# Side-chain preferences of a minibinder against an SRPBCC family protein

The starting design was an 87-residue minibinder that set its fourth and fifth helices against an SRPBCC family protein from Gammaproteobacteria. All structures and binding outcomes described here were predicted by computation, and none was measured experimentally.

Target sequence: MPSKQPTTERSRRHFEREQRIRAAPAAVFPLLCPVREYDWIPEWECRLVYTKSGIAESGCIFQTDREADDGIDTWVISRHEPNRAIAFVRVNKLRVMLYEIELEPLGEDASRLTWRQTVTALDERGDRHVDALREEDFAQTVAKLEALLNDYLG

Starting design: DPVLRFFAEPTPEGERAAPILEAYVAALGDPEALRGFLASVSDEEIEGLLAYMRRVLRQRGLPPSPERREAKEALRELARLVERARR

Backbone model:
Amino acid sequence: MPSKQPTTERSRRHFEREQRIRAAPAAVFPLLCPVREYDWIPEWECRLVYTKSGIAESGCIFQTDREADDGIDTWVISRHEPNRAIAFVRVNKLRVMLYEIELEPLGEDASRLTWRQTVTALDERGDRHVDALREEDFAQTVAKLEALLNDYLG
Amino acid sequence: DPVLRFFAEPTPEGERAAPILEAYVAALGDPEALRGFLASVSDEEIEGLLAYMRRVLRQRGLPPSPERREAKEALRELARLVERARR
Repeated sequence: MPSKQPTTERSRRHFEREQRIRAAPAAVFPLLCPVREYDWIPEWECRLVYTKSGIAESGCIFQTDREADDGIDTWVISRHEPNRAIAFVRVNKLRVMLYEIELEPLGEDASRLTWRQTVTALDERGDRHVDALREEDFAQTVAKLEALLNDYLG
Repeated sequence: DPVLRFFAEPTPEGERAAPILEAYVAALGDPEALRGFLASVSDEEIEGLLAYMRRVLRQRGLPPSPERREAKEALRELARLVERARR
């Protein structure tokens, strides 16, 4: 008997924002790490599940449990290109988030960081969650992180 | 001292960290004393202390407390101080 193949597409949103950080990529990139984020994100809490080096690396796994999230998120670092790019897969029961952060030098003492987030629902409850996501909330989060990074780096 | 109590650990790593952390806490609030502190510790010692503080915070769980909040601020200020000194 031939099987039925559903063609239903899940809700999906894409957000992108830039930051200007007052330090060269080599000073910024190491801070994009679940271990180092304790240094500069005041509310940061995570459970480190796996890393061979003890810090961010390709295949690193950690978990977060934040009020804004619906349940525990599991994060995998899917791309780790020193001073150029880091990417995460962040998953819970409702949706998958693909985070990408790319760094470009702006002269000797500054960087442009581009944060990209793509969120895809896993089921109908996830569809409602993803459809409710606001570009303004993403922009506020990126701006807060920009301020925190610039405060830290000085 | 709440920071010293929070980070106290009866292990070889904790015993190695304790005198360095004591010196740091004693220097807080005094820029001259902080410069003296940084001059008195090697890069290896300071990185070991930072790694220790991050590990203890990660392992002691999530319940918020005034002591945990002070511990996180102590880490942040030390990490920030070291970062700026090395740039």

Binder helix 4 lay against target Val35, Tyr38, Asp39 and Leu48. Helix 5 ran from the target loop spanning Pro42 to Glu45, past Tyr38 and Asp39, to Asp151, Tyr152 and Leu153 at the target's C-terminal end. Each mutant was made from, and compared with, the best design up to that point, termed the working design.

## Helix 5 at the target's C-terminal end

The mutation A79D replaced a binder alanine that rested against target Asp39 and Tyr152, with a backbone hydrogen bond to the latter. Predicted affinity decreased sharply, and no reliable bound arrangement emerged. The larger side chain probably crowded the site, and its charge may also have repelled target Asp39.

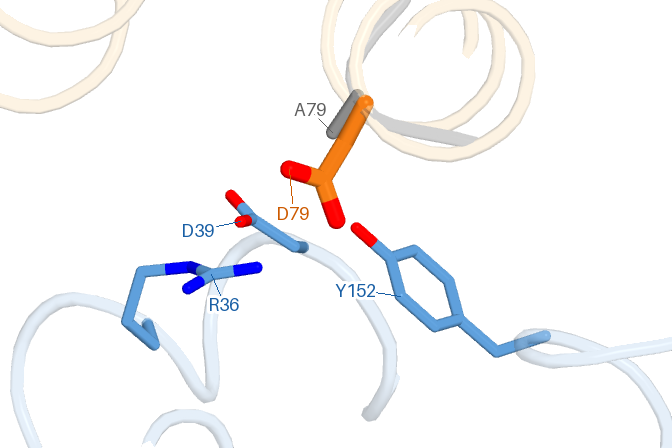
A79D, overlaid on the earlier design's pose near target Arg36, Asp39 and Tyr152, with the old side chain gray, the new one orange and target residues blue. Only one of the repeated predictions is pictured each time, with dashes for its possible hydrogen bonds; the discussion ignores those that don't recur across predictions.

E83H changed a glutamate that lay against target Tyr152 and Leu153. It was predicted to improve binding greatly and entered the working design. Histidine kept both partners. Binder Arg76 gained contact with target Pro42, binder Arg80 exchanged its hydrogen bond to the backbone of target Asp151 for a salt bridge, and binder Ala79 lost its packing against target Tyr152. A largely neutral ring plausibly suited this aromatic and aliphatic patch better than a carboxylate.

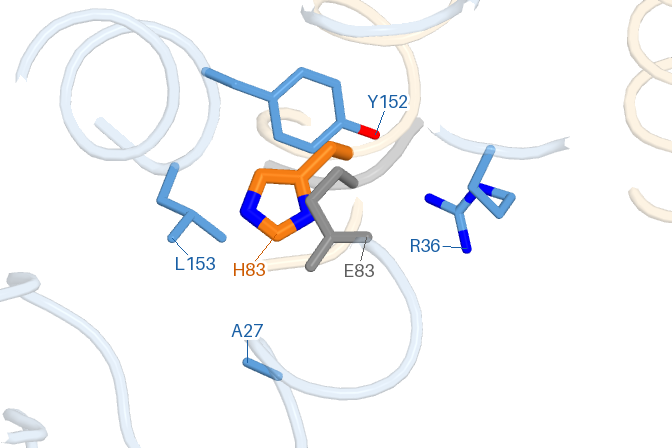
E83H with target Ala27, Arg36, Tyr152 and Leu153.

## Helices 4 and 5 around target Tyr38

In helix 4, R58V shortened a side chain that touched target Tyr38 and Leu48. The predicted effect was positive, and the mutation was carried forward. Valine held these contacts and added target Val35, while binder Arg54 and Lys72 settled against target Arg36 and Tyr38, respectively. A compact, uncharged side chain probably matched this hydrophobic surface more closely.

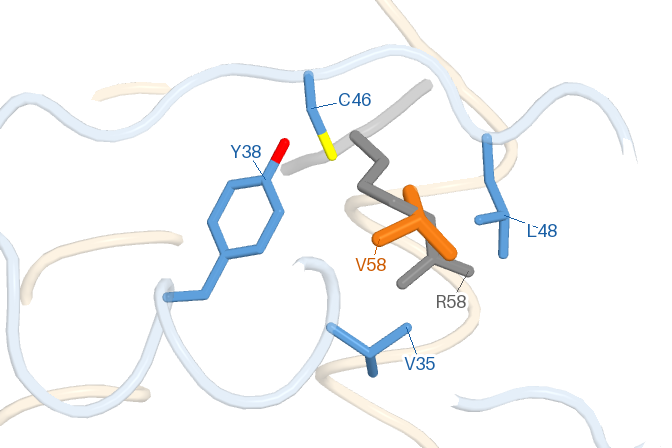
R58V with target Val35, Tyr38, Cys46 and Leu48.

The next mutant combined R54S, K72H, A79H and R87S. Binder Arg54 had formed a salt bridge with target Asp39, and binder Lys72 had paired with target Glu45 and hydrogen-bonded to the Trp44 backbone. Binder Ala79 had touched target Asp39, whereas Arg87 only grazed the target's C-terminus. Together the mutations were predicted to impair binding severely, and the binder could not be placed with confidence. Lost salt bridges and crowding at position 79 were both plausible causes, but could not be separated.

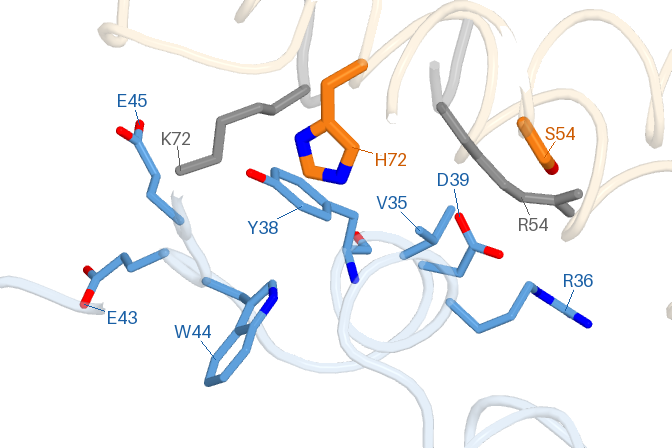
K72H and R54S with target Val35, Arg36, Tyr38, Asp39, Glu43, Trp44 and Glu45.

R54S was also combined with V58I, L75M and R84S. Besides the arginine paired with target Asp39, these changed the valine on the hydrophobic patch, a leucine against target Tyr38 and an arginine bonded to target Asp151. Predicted affinity decreased steeply, leaving no dependable model of the complex. Removing partners for the target's aspartates may have been responsible, as may the altered hydrophobic packing.

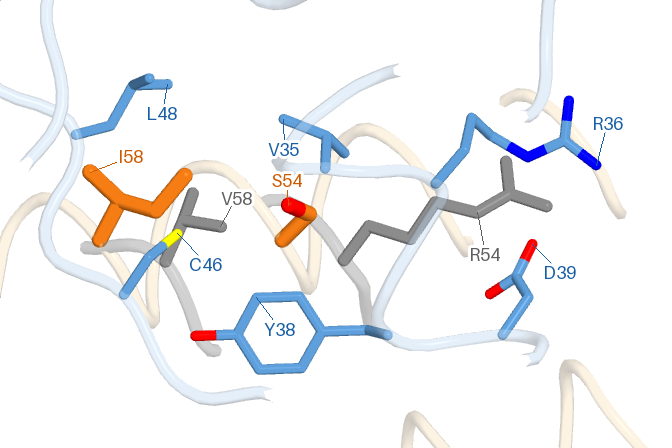
V58I and R54S with target Val35, Arg36, Tyr38, Asp39, Cys46 and Leu48.

## Outer positions and the charged rim

A74S altered a helix 5 residue with no persistent target contact. Predicted affinity was essentially unchanged, and alanine was retained. Serine also stayed clear of the target, which probably explained the indifference.

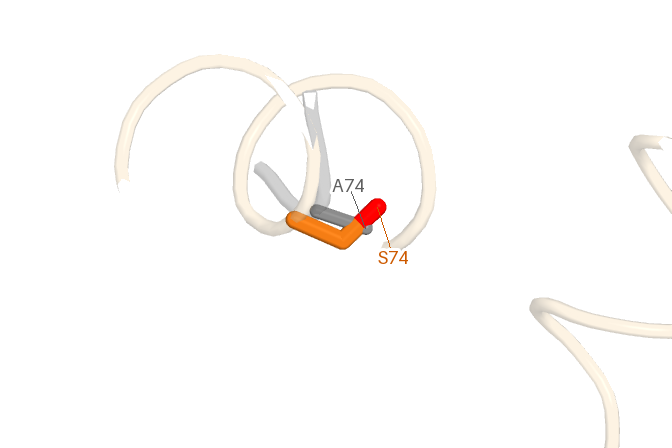
A74S, with no target residue near enough to be drawn.

L28R, R35A, E73R and R80K were introduced together. Of the original residues, only binder Arg80 engaged the target steadily, through its salt bridge to Asp151. Predicted affinity increased, and all four mutations joined the working design. Lysine preserved the salt bridge and also leaned on target Tyr152, while the other new residues made no lasting contact. The added packing may have helped, but indirect effects of the other mutations could not be excluded.

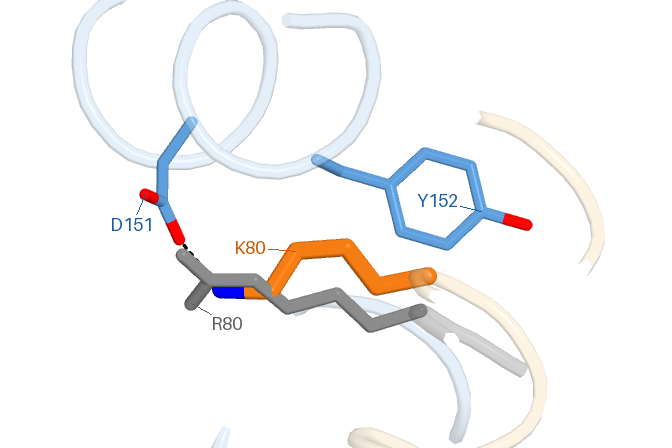
R80K with target Asp151 and Tyr152.

Near the start of helix 5, R68K replaced an arginine paired with target Glu45. The predicted effect was about neutral, so arginine stayed. Lysine maintained the salt bridge and packed against the same glutamate, and binder Leu62 picked up contact with target Thr64. Either positive side chain appeared sufficient here.

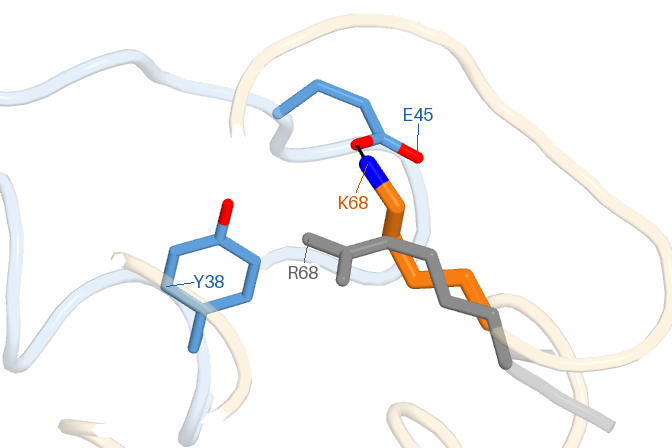
R68K with target Tyr38 and Glu45.

Another mutant carried R54N, L62R, L75R and K80E. Binder Arg54 and Lys80 had paired with target Asp39 and Asp151, respectively; binder Leu75 had rested on target Tyr38, and binder Leu62 had only brushed target Glu45. The predicted effect was strongly negative, with no well-defined binding mode. The combination removed salt-bridge donors, put an acid where it could face target Asp151 and introduced charge at a hydrophobic contact, any of which might have contributed.

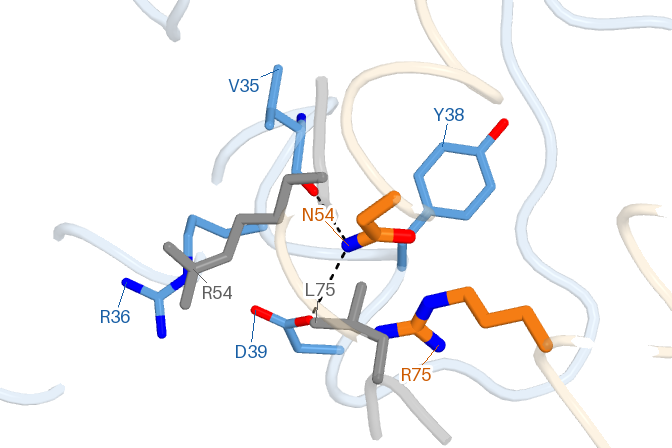
R54N and L75R with target Val35, Arg36, Tyr38 and Asp39.

## Positions facing target Tyr152

H83F exchanged the histidine lying on target Tyr152 and Leu153 for a nonpolar ring. Predicted affinity remained much the same, and histidine was kept. Phenylalanine touched the same residues and reached target Ala27, while binder Arg84 lost its salt bridge to target Asp151. The similar outcomes suggested that ring packing, or simply the absence of glutamate's charge, mattered more than histidine's polar atoms.

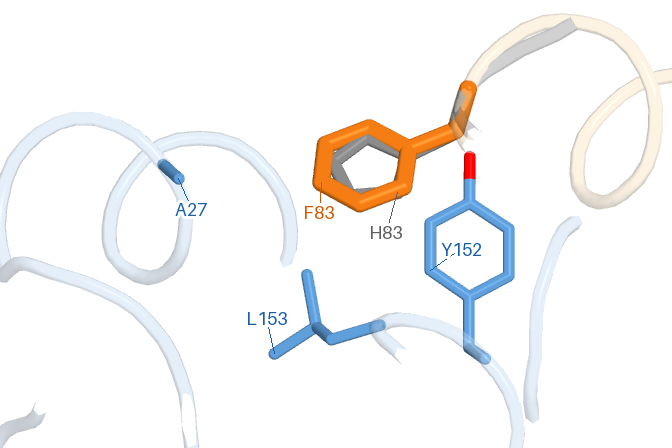
H83F with target Ala27, Tyr152 and Leu153.

A79R placed a long, positive side chain where alanine touched target Asp39 and Tyr152 in the working design. It was predicted to impair binding greatly, and the mutant's position on the target was uncertain. Because a charge complementary to target Asp39 fared poorly, as aspartate had, limited space seemed the likelier explanation.

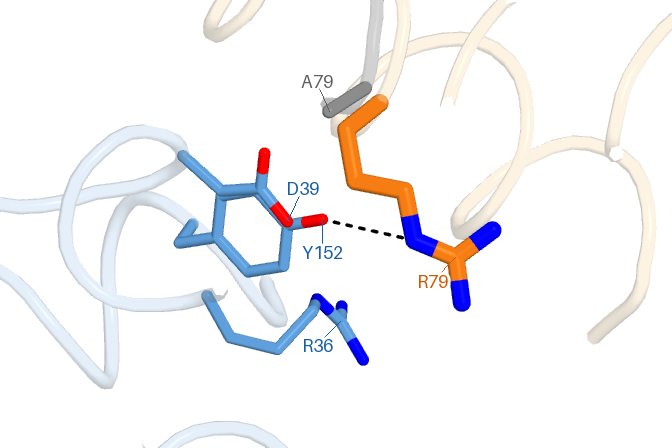
A79R with target Arg36, Asp39 and Tyr152.

A79Y substituted an aromatic ring for the same alanine beside target Asp39 and Tyr152. A large decrease in predicted affinity followed, again without a credible docked structure. Acidic, basic and aromatic replacements had thus behaved alike, consistent with helix 5 approaching the target too closely here to admit a larger residue.

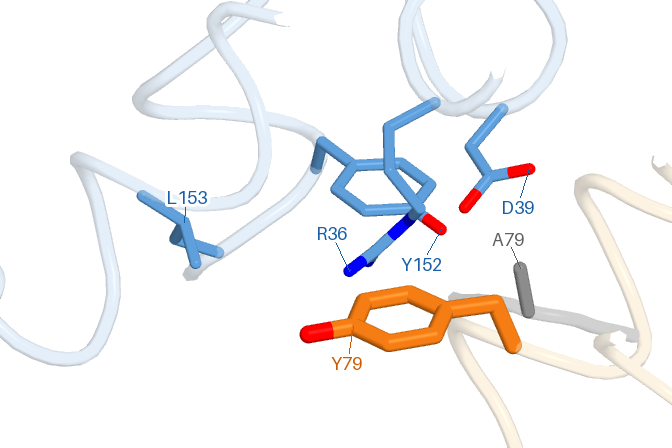
A79Y with target Arg36, Asp39, Tyr152 and Leu153.

## The leucines beside target Tyr38

L57R changed a helix 4 leucine that contacted target Tyr38. Predicted affinity decreased greatly. The arginine still touched that tyrosine, and it formed a salt bridge with target Asp39 and a hydrogen bond to the backbone of target Val35. However, binder Lys72, Leu75 and Arg76 lost their packing against target Glu45, Tyr38 and Trp40, respectively. The new polar bonds apparently did not compensate for a disturbed fit along helix 5.

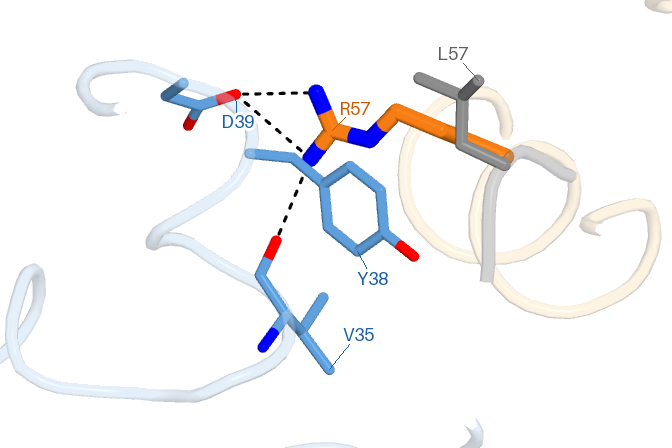
L57R with target Val35, Tyr38 and Asp39.

R54K, K72Y, L75Y and K80H were then made together. Binder Arg54, Lys72 and Lys80 had formed salt bridges with target Asp39, Glu45 and Asp151, respectively, and binder Leu75 had adjoined target Tyr38. This set was predicted to impair binding severely, and no trustworthy complex was obtained. Bulky tyrosines and weaker charge pairing were possible causes, although no single mutation could be blamed.

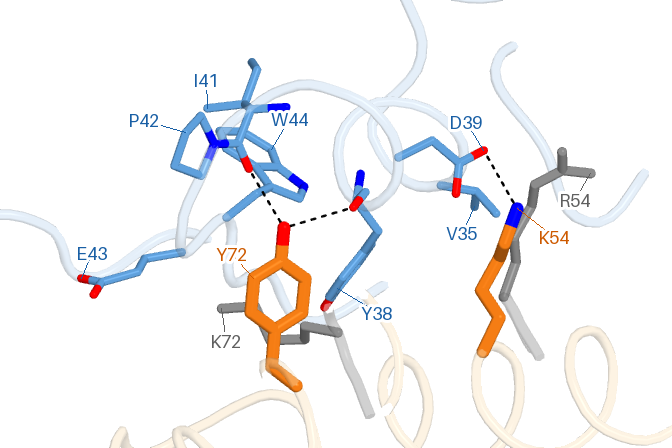
K72Y and R54K with target Val35, Tyr38, Asp39, Ile41, Pro42, Glu43 and Trp44.

L75I moved the branch point of the side chain resting on target Tyr38. The predicted effect was negative. Isoleucine contacted target Asp39 instead, and binder Arg76 lost contact with target Trp40. Reaching the tyrosine therefore seemed to depend on leucine's shape as well as its hydrophobicity.

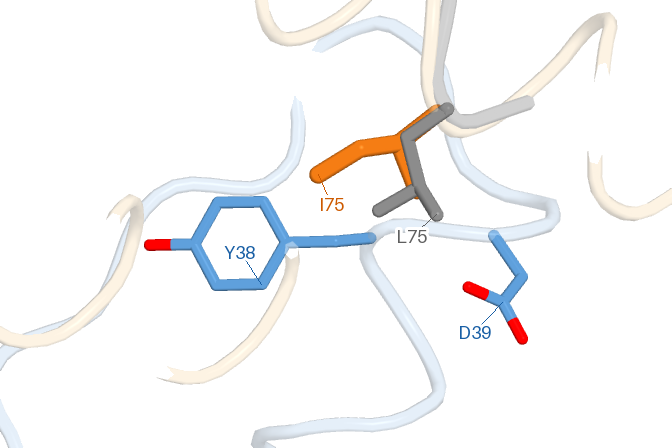
L75I with target Tyr38 and Asp39.

## The interface as a whole

The best design carried L28R, R35A, R58V, E73R, R80K and E83H. It was predicted to bind far better than the starting design, and its interface was modelled with confidence.

Final design: DPVLRFFAEPTPEGERAAPILEAYVAARGDPEALAGFLASVSDEEIEGLLAYMRRVLVQRGLPPSPERREAKRALRELAKLVHRARR

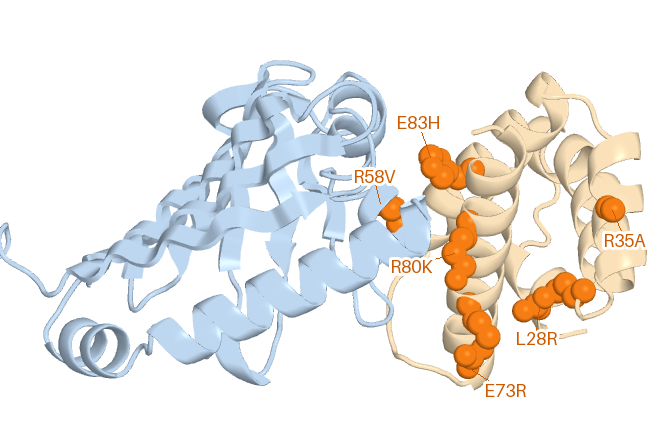
The final complex, with the target pale blue, the binder pale orange and side chains that differ from the start shown as orange spheres.

The predictions favored a closely fitted hydrophobic center, with binder Leu57, Val58 and Leu75 around target Tyr38 and a small alanine at binder position 79. At binder position 83, histidine or phenylalanine suited target Tyr152 and Leu153.

Around this center, the favored designs met the target's acids with positive side chains: binder Arg54 at target Asp39, binder Lys72 and either arginine or lysine at position 68 at target Glu45, and binder Lys80 and Arg84 at target Asp151. Binder Arg76 added packing against target Asp39, Trp40 and Pro42. Support for the individual salt bridges was indirect, since these charges were removed only in combined mutants. The predictions disfavored larger residues at binder position 79, arginine at 57 or 58, isoleucine at 75 and glutamate at 83.